The starting design is an antibody Fv modelled against a helical face of an HTH HARE-type domain-containing protein from Actinomycetes. None of these binders has been made or assayed; structures and outcomes alike are computed.

Target: MPMPPPKASTEGPRDRQVFHEMGQIVRALEARGPQPVDELRSLVGADFWEGDRFESALAFAIADGLVHRGPGGVISPSG

Starting design: VH: EVQLVESGGGLVQPGRSLRLSCAASGFDFDESKLNWVRQAPGKGLEWVSGIYDFADITSYADSVQGRFTISRDNGKNSLYLQMNSLRAEDTALYFCAKDVVNREQRGGLDVWGQGTMVTVSS VL: QSELTQPRSVSGSPGQSVTISCTGSSSNVGGDDLVHWYQQHPGKAPKLLISGNSYRPSGVPDRFSGSKSGNTASLTISGLQAEDEADYYCQSYESNNRRSVFGTGTDVTVL

Computed backbone of the complex, before any changes:
Amino acid sequence: MPMPPPKASTEGPRDRQVFHEMGQIVRALEARGPQPVDELRSLVGADFWEGDRFESALAFAIADGLVHRGPGGVISPSG
Amino acid sequence: EVQLVESGGGLVQPGRSLRLSCAASGFDFDESKLNWVRQAPGKGLEWVSGIYDFADITSYADSVQGRFTISRDNGKNSLYLQMNSLRAEDTALYFCAKDVVNREQRGGLDVWGQGTMVTVSS
Amino acid sequence: QSELTQPRSVSGSPGQSVTISCTGSSSNVGGDDLVHWYQQHPGKAPKLLISGNSYRPSGVPDRFSGSKSGNTASLTISGLQAEDEADYYCQSYESNNRRSVFGTGTDVTVL
């Protein structure tokens, strides 16, 4: 069977927004300290964000080591 | 179309300062994570510093911590590296480079400039 | 400070395969962090060749492939061609200290 083609690296307008959204998450935590995910969502106004934008930006921020998920699902800035 | 162009390199004496610039075009600079990477003559690549679009998040290699400062001016689509207390081991070609945005490829550097040469010598 | 270890040089004849190893630690290659590969011809800027362990950016020939297992990542060049003669670097991000780290580099020679 032919192998599937490799994924191409693409960068669209929605991809570009993610660093801005990560920044909003990091700044909220710097201002308010550790927060449960639901409180963090409210703090950045993510109810007004499209689809899963908040969850994606948070996952990216965790993966980049900017924030971490601790016990009880509390999100904290990484030191 | 997408470009990064470094400038500001030159010959300087040890202990002096130099400021590098990197002009960006063809992509949304305001929403990009950017880096400086250097390569000493005949040597490998060494990551120097990185900065997010929210400019208060920066990071540095141990070899330059406390001496170099990365900054950006989104209004000018420009990245900077202030290099203080220069040493002979800082002699290198300095590239600016942009991170990919895609999470599954995070940390990869998909756009590079051609570099600006810094020579630190007596 | 941190470095990823690569062989100094690798060689092969046209049409053969070569594999370049990149060995790190649990804080980079061995963790959840991704490994990327760059090709650099003399006098040129590096070019992203493989990202996210195994993805080929648009325009990279399918003879280049990447994989990762444990603390070691691998780049394989199958069907080696003369233009593949270059230096190759791996790179990983260390998320716990927000630093990127490059491998020591591998000089690929086509015989």

Binder residues carry H: or L: for the heavy or light chain and are numbered sequentially along each; unprefixed residues belong to the target. At the outset, H:Tyr52 and H:Phe54 rest against Phe19 and Leu66, while CDR-H1 meets Arg16. CDR-H3 stretches from Glu11 to Phe60 and Ala63, and CDR-L3 holds the backbone around Asp64.

## Variant 1

Q: What happens to predicted affinity when H:N102W is introduced?

A: It falls. H:Asn102 in CDR-H3 only grazes Phe60, and with tryptophan there the complex has no reliable pose. The large ring may be hard to accommodate.

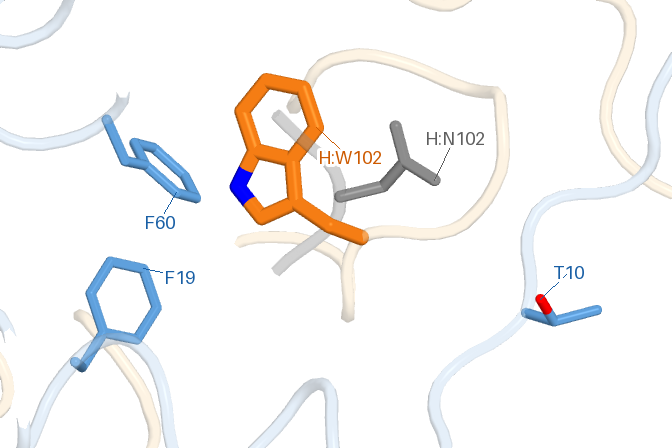
H:N102W, laid onto the earlier pose near Thr10, Phe19 and Phe60, with the old side chain gray, the new one orange and target residues blue. Each close-up shows one of several predicted models, with close polar atoms joined by dashes; only those that persist from model to model count as bonds in the text.

## Variant 2

Q: In which direction does H:E31D push modelled binding?

A: Nowhere much, so the starting design remains the current lead. The shorter acid in CDR-H1 still lies against Arg16 and adds a hydrogen bond to His20, without evident benefit.

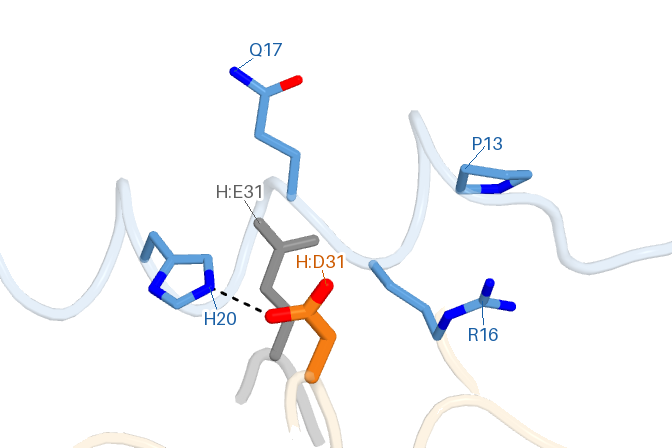
H:E31D beside Arg16 and His20.

## Variant 3

Q: Where does H:E31Y/L:P57E land relative to the current lead?

A: Above it in the predictions, and both substitutions carry forward. Where glutamate met only Arg16, H:Tyr31 spreads across Arg16, Gln17 and His20. The pose shifts, and H:Lys33 gains a salt bridge to Asp64. Position 57 in CDR-L2 makes no lasting contact before or after, but it may share the credit.

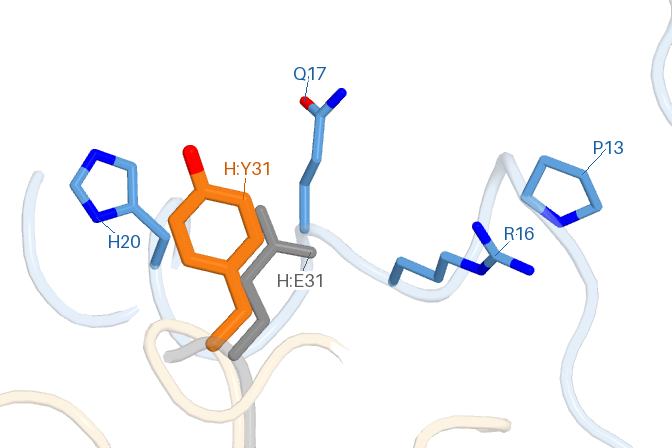
H:E31Y beside Arg16, Gln17 and His20.

## Variant 4

Q: What does H:Q105R do to expected affinity?

A: Affinity is predicted to rise, and the substitution is kept. H:Gln105 in CDR-H3 touched Ser9, whereas arginine finds no steady partner in this model. The H:Lys33 salt bridge disappears, and L:Arg98 gains a hydrogen bond to the Gly65 backbone. These contacts do not readily explain the gain.

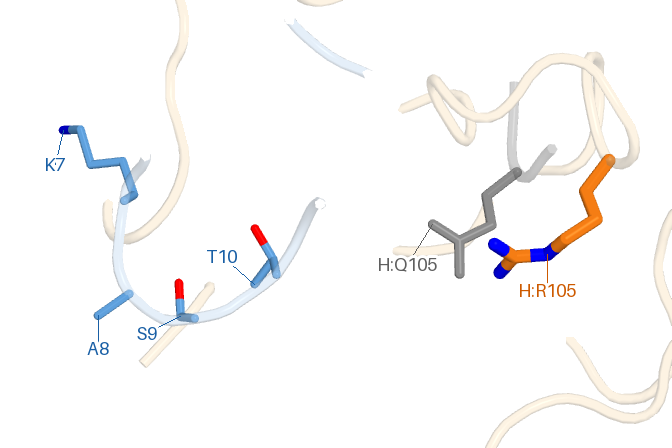
H:Q105R near Ser9 and Thr10.

## Variant 5

Q: Which way does H:S32M/H:R106K move computed binding?

A: Sharply downward. H:Ser32 in CDR-H1 brushed Phe19, and H:Arg106 in CDR-H3 lay against Phe60 and Ala63; the variant cannot be placed with confidence. Crowding by methionine or loss of arginine's flat guanidinium group could be responsible.

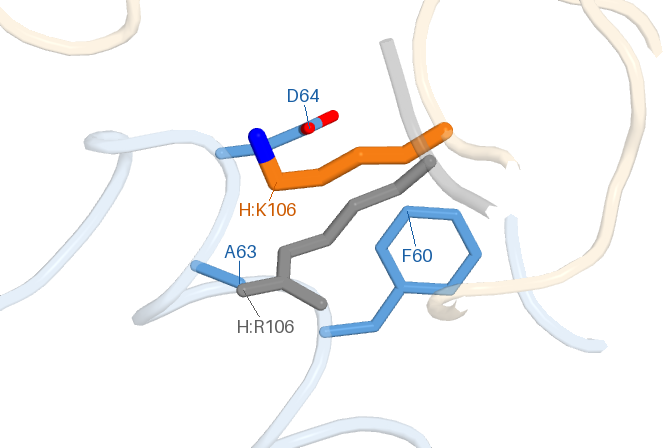
H:R106K near Phe60, Ala63 and Asp64.

## Variant 6

Q: Where does H:D99S/L:S95A stand against the current lead?

A: It is predicted to land above it, and takes over. L:Ser95 in CDR-L3 pressed against Asp64, while alanine only skims Ile62 through Gly65. Neither residue at heavy position 99 steadily touches the target, so the contacts leave the improvement unexplained.

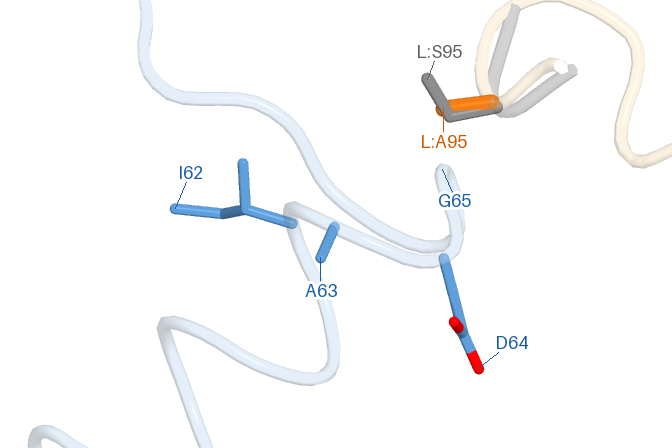
L:S95A alongside Ile62 through Gly65.

## Variant 7

Q: What happens to predicted affinity with L:R98S?

A: It drops. L:Arg98 in CDR-L3 bonded to the Gly65 backbone and leaned on Leu66; serine meets Asp64 instead. New polar contacts elsewhere, to Ala63 and Asp64, apparently cannot replace what arginine's long reach provides.

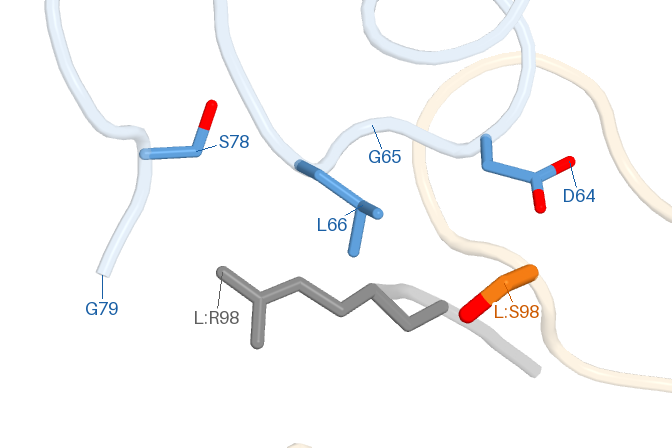
L:R98S near Asp64, Gly65 and Leu66.

## Variant 8

Q: In which direction does H:S32T/H:R106L push modelled binding?

A: Far downward. Threonine grazes Phe19 as serine did, and H:Leu106 keeps Phe60 and Ala63 while also touching Asp64. Replacing a positive charge with hydrocarbon beside that acid may be costly, though position 32 again changes too.

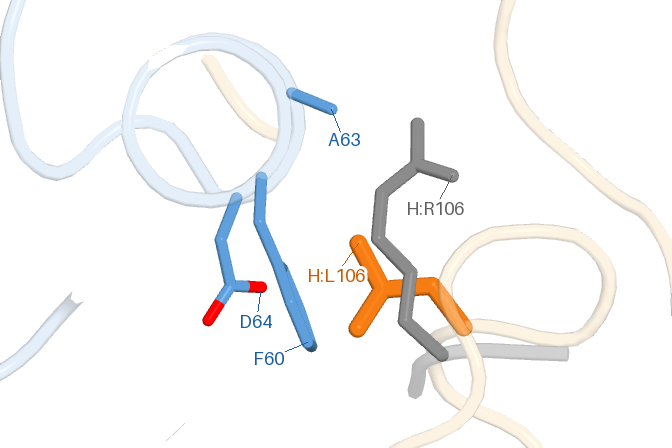
H:R106L beside Phe60, Ala63 and Asp64.

## Variant 9

Q: Where does H:F54Q/L:A95Q land relative to the current lead?

A: Far below it, by prediction. H:Phe54 in CDR-H2 covered Phe19, Met22, Gly23, Val26 and Leu66. In a shifted pose, glutamine keeps only Gly23 and hydrogen-bonds to His20 and Arg27, while L:Gln95 loses alanine's faint contacts. Removing the ring from this hydrophobic patch is a plausible cause, though not isolated.

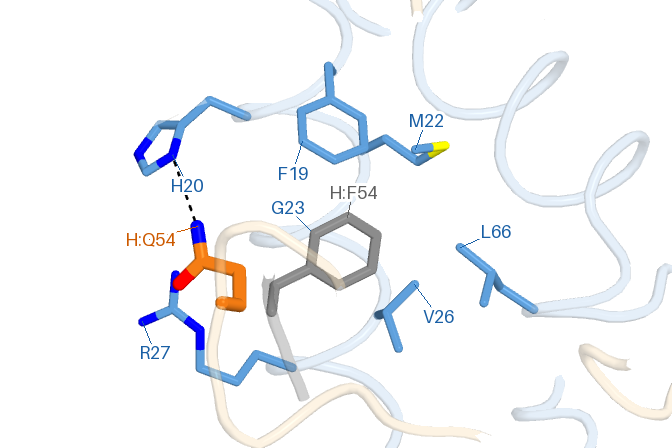
H:F54Q with Phe19, His20, Gly23 and Arg27.

## Variant 10

Q: How does computed affinity respond to H:R103F/L:E57P?

A: It falls steeply. H:Arg103 in CDR-H3 bonded to Ser56 and rested on Phe60; here phenylalanine lies against Arg14, and H:Val101 loses Asp15. The restored light-chain proline has no steady contact. This pair alone cannot show which substitution is at fault.

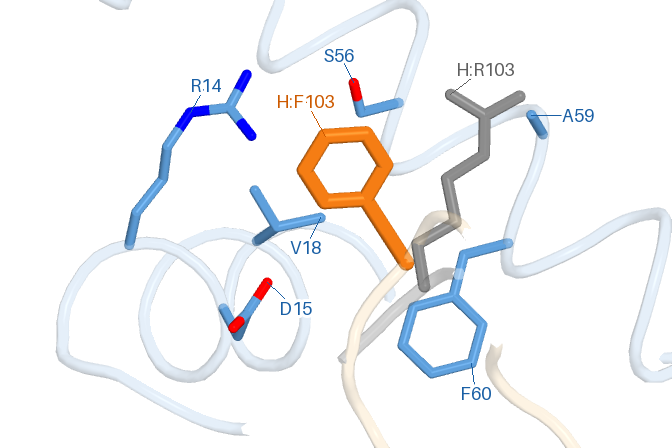
H:R103F with Arg14, Ser56 and Phe60.

## Variant 11

Q: Which way does H:N102Y push predicted binding?

A: Downward. In the current lead, H:Asn102 hydrogen-bonds to Asp15. Tyrosine touches Asp15 without that bond, and its loop neighbours lose contacts with Asp15, Ser56 and Ala63. As with tryptophan, bulk seems to disturb CDR-H3.

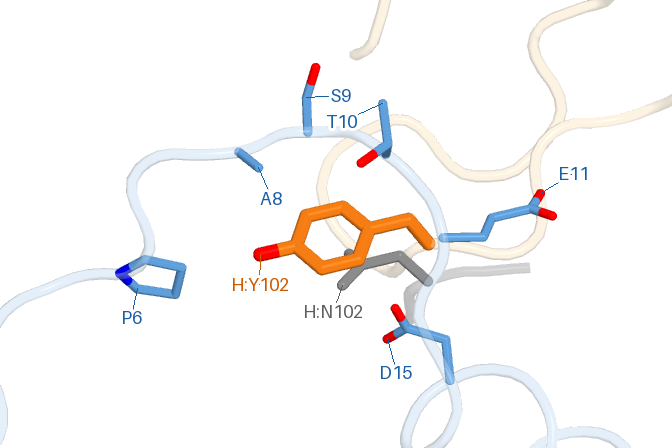
H:N102Y near Glu11 and Asp15.

## Variant 12

Q: Where does H:V100I stand against the current lead?

A: About on par in the models, and it is not adopted. Valine brushes Thr10 and isoleucine brushes Glu11, suggesting that this CDR-H3 position offers little surface for an extra carbon to cover.

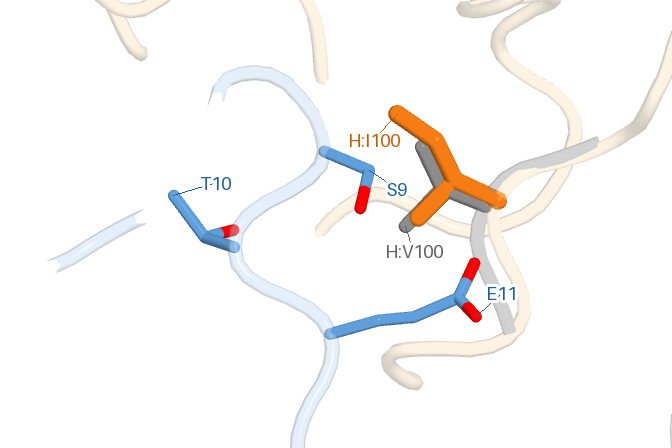
H:V100I near Thr10 and Glu11.

## Variant 13

Q: What happens to expected affinity with H:L34M/H:N102S?

A: It holds roughly steady, and the current lead stays. Position 34 in CDR-H1 remains without a stable contact. H:Ser102 touches Asp15 but loses the hydrogen bond, which suggests that compact size matters more here than the bond.

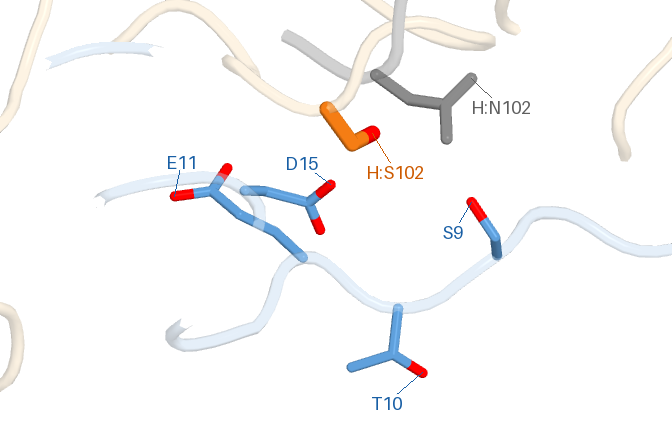
H:N102S near Glu11 and Asp15.

## Variant 14

Q: In which direction does H:F54P/L:Y93F move computed binding?

A: Steeply downward. Proline retains Phe19 and Gly23 but gives up Met22, Val26 and Leu66. L:Phe93 still meets Asp64, yet lacks the hydroxyl that bonded to its backbone. Either loss could matter.

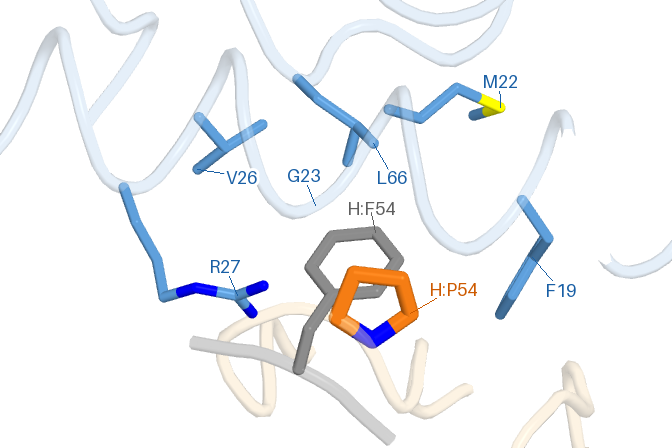
H:F54P with Phe19, Met22, Gly23 and Leu66.

## Variant 15

Q: Where does H:V101M/L:Y93S land relative to the current lead?

A: The prediction puts it far below. H:Val101 nestled among Glu11, Asp15 and Phe19, whereas the longer methionine reaches Phe19 and Phe60. L:Ser93 loses tyrosine's hold on Asp64. Two separate parts of the interface change, so the blame cannot be divided.

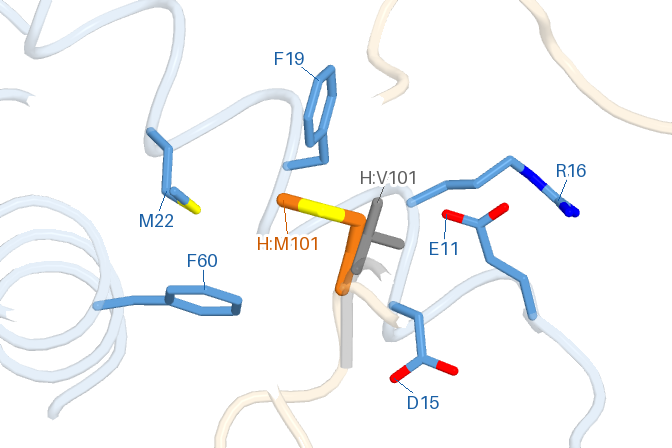
H:V101M with Glu11, Asp15, Phe19 and Phe60.

## Variant 16

Q: What does H:Y52E/H:F54V do to modelled affinity?

A: It falls a long way, and no trustworthy pose emerges. Both CDR-H2 rings covered Phe19 and Leu66, and H:Tyr52 also hydrogen-bonded to Asp64. Glutamate would probably repel that acid, and valine offers less nonpolar surface.

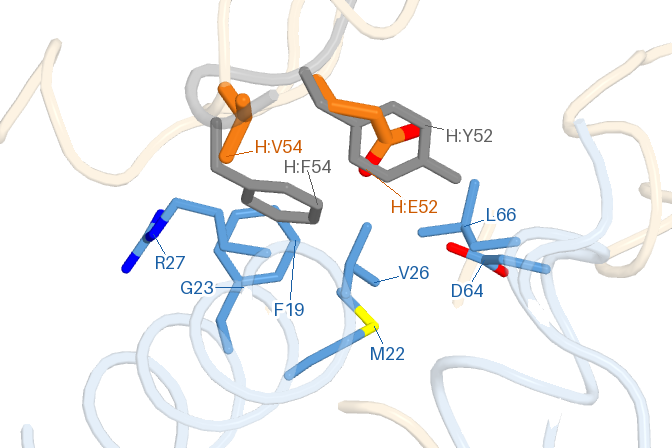
H:Y52E/H:F54V, laid onto the earlier pose near Phe19, Asp64 and Leu66.

## Variant 17

Q: Which way does H:Y31E/H:R105Q push predicted binding?

A: Downward. Both substitutions restore starting residues. H:Glu31 keeps Arg16 but loses His20, while H:Gln105 trades arginine's bond to the Thr10 backbone for bonds to Ser9. H:Arg103 also loses its packing against Ser56 and Phe60. This supports keeping tyrosine and arginine, without separating their contributions.

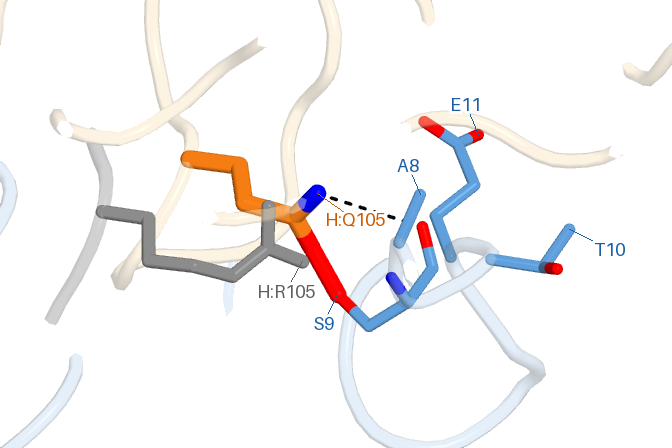
H:R105Q beside Ser9 and Thr10.

## Variant 18

Q: Where does H:R103F alone land relative to the current lead?

A: Above it, as computed, and it is kept. Phenylalanine gives up the Ser56 hydrogen bond and settles against Ala59 and Phe60, a nonpolar surface that plausibly suits a ring. The steep fall in variant 10 therefore points to L:E57P, alone or in combination, despite that position's lack of steady contact.

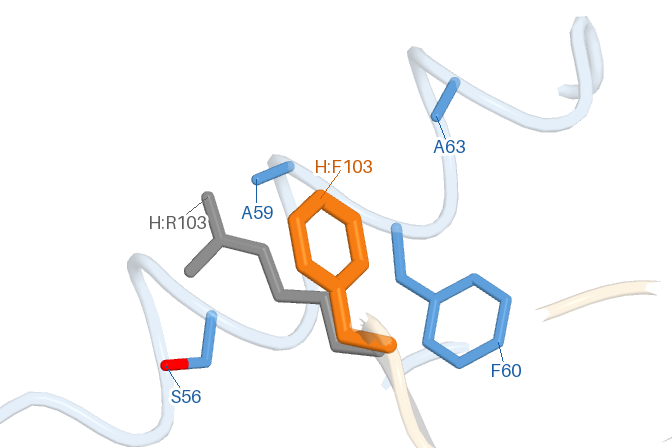
H:R103F beside Ser56, Ala59 and Phe60.

## The resulting design

The best design carries H:E31Y/H:D99S/H:R103F/H:Q105R/L:P57E/L:S95A. It is predicted to bind far better than the start, with a confidently modelled interface.

Final design: VH: EVQLVESGGGLVQPGRSLRLSCAASGFDFDYSKLNWVRQAPGKGLEWVSGIYDFADITSYADSVQGRFTISRDNGKNSLYLQMNSLRAEDTALYFCAKSVVNFERRGGLDVWGQGTMVTVSS VL: QSELTQPRSVSGSPGQSVTISCTGSSSNVGGDDLVHWYQQHPGKAPKLLISGNSYRESGVPDRFSGSKSGNTASLTISGLQAEDEADYYCQSYEANNRRSVFGTGTDVTVL

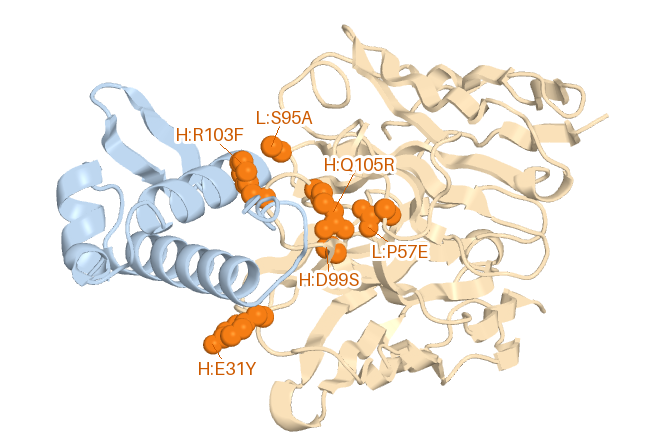
The final complex, with the target pale blue, the binder pale orange and side chains that differ from the start as orange spheres.

The predictions favor aromatic cover for the target's helices: H:Tyr52 and H:Phe54 over the patch formed by Phe19, Met22 and Leu66, H:Phe103 on Ala59 and Phe60, and probably H:Tyr31 across Arg16 and His20. Around Asp64 and Gly65, they favor hydrogen-bond donors with reach, namely H:Tyr52, L:Tyr93 and L:Arg98. Near Glu11 and Asp15, compact residues such as H:Val101 and H:Asn102 appear to fit.

Single substitutions argue against large rings at heavy position 102 and against shortening L:Arg98 to serine. Paired substitutions warn, less specifically, against removing the CDR-H2 rings, replacing L:Tyr93, or changing H:Ser32 and H:Arg106 together. The models also favor keeping L:Glu57 over proline, even though it makes no steady contact with the target.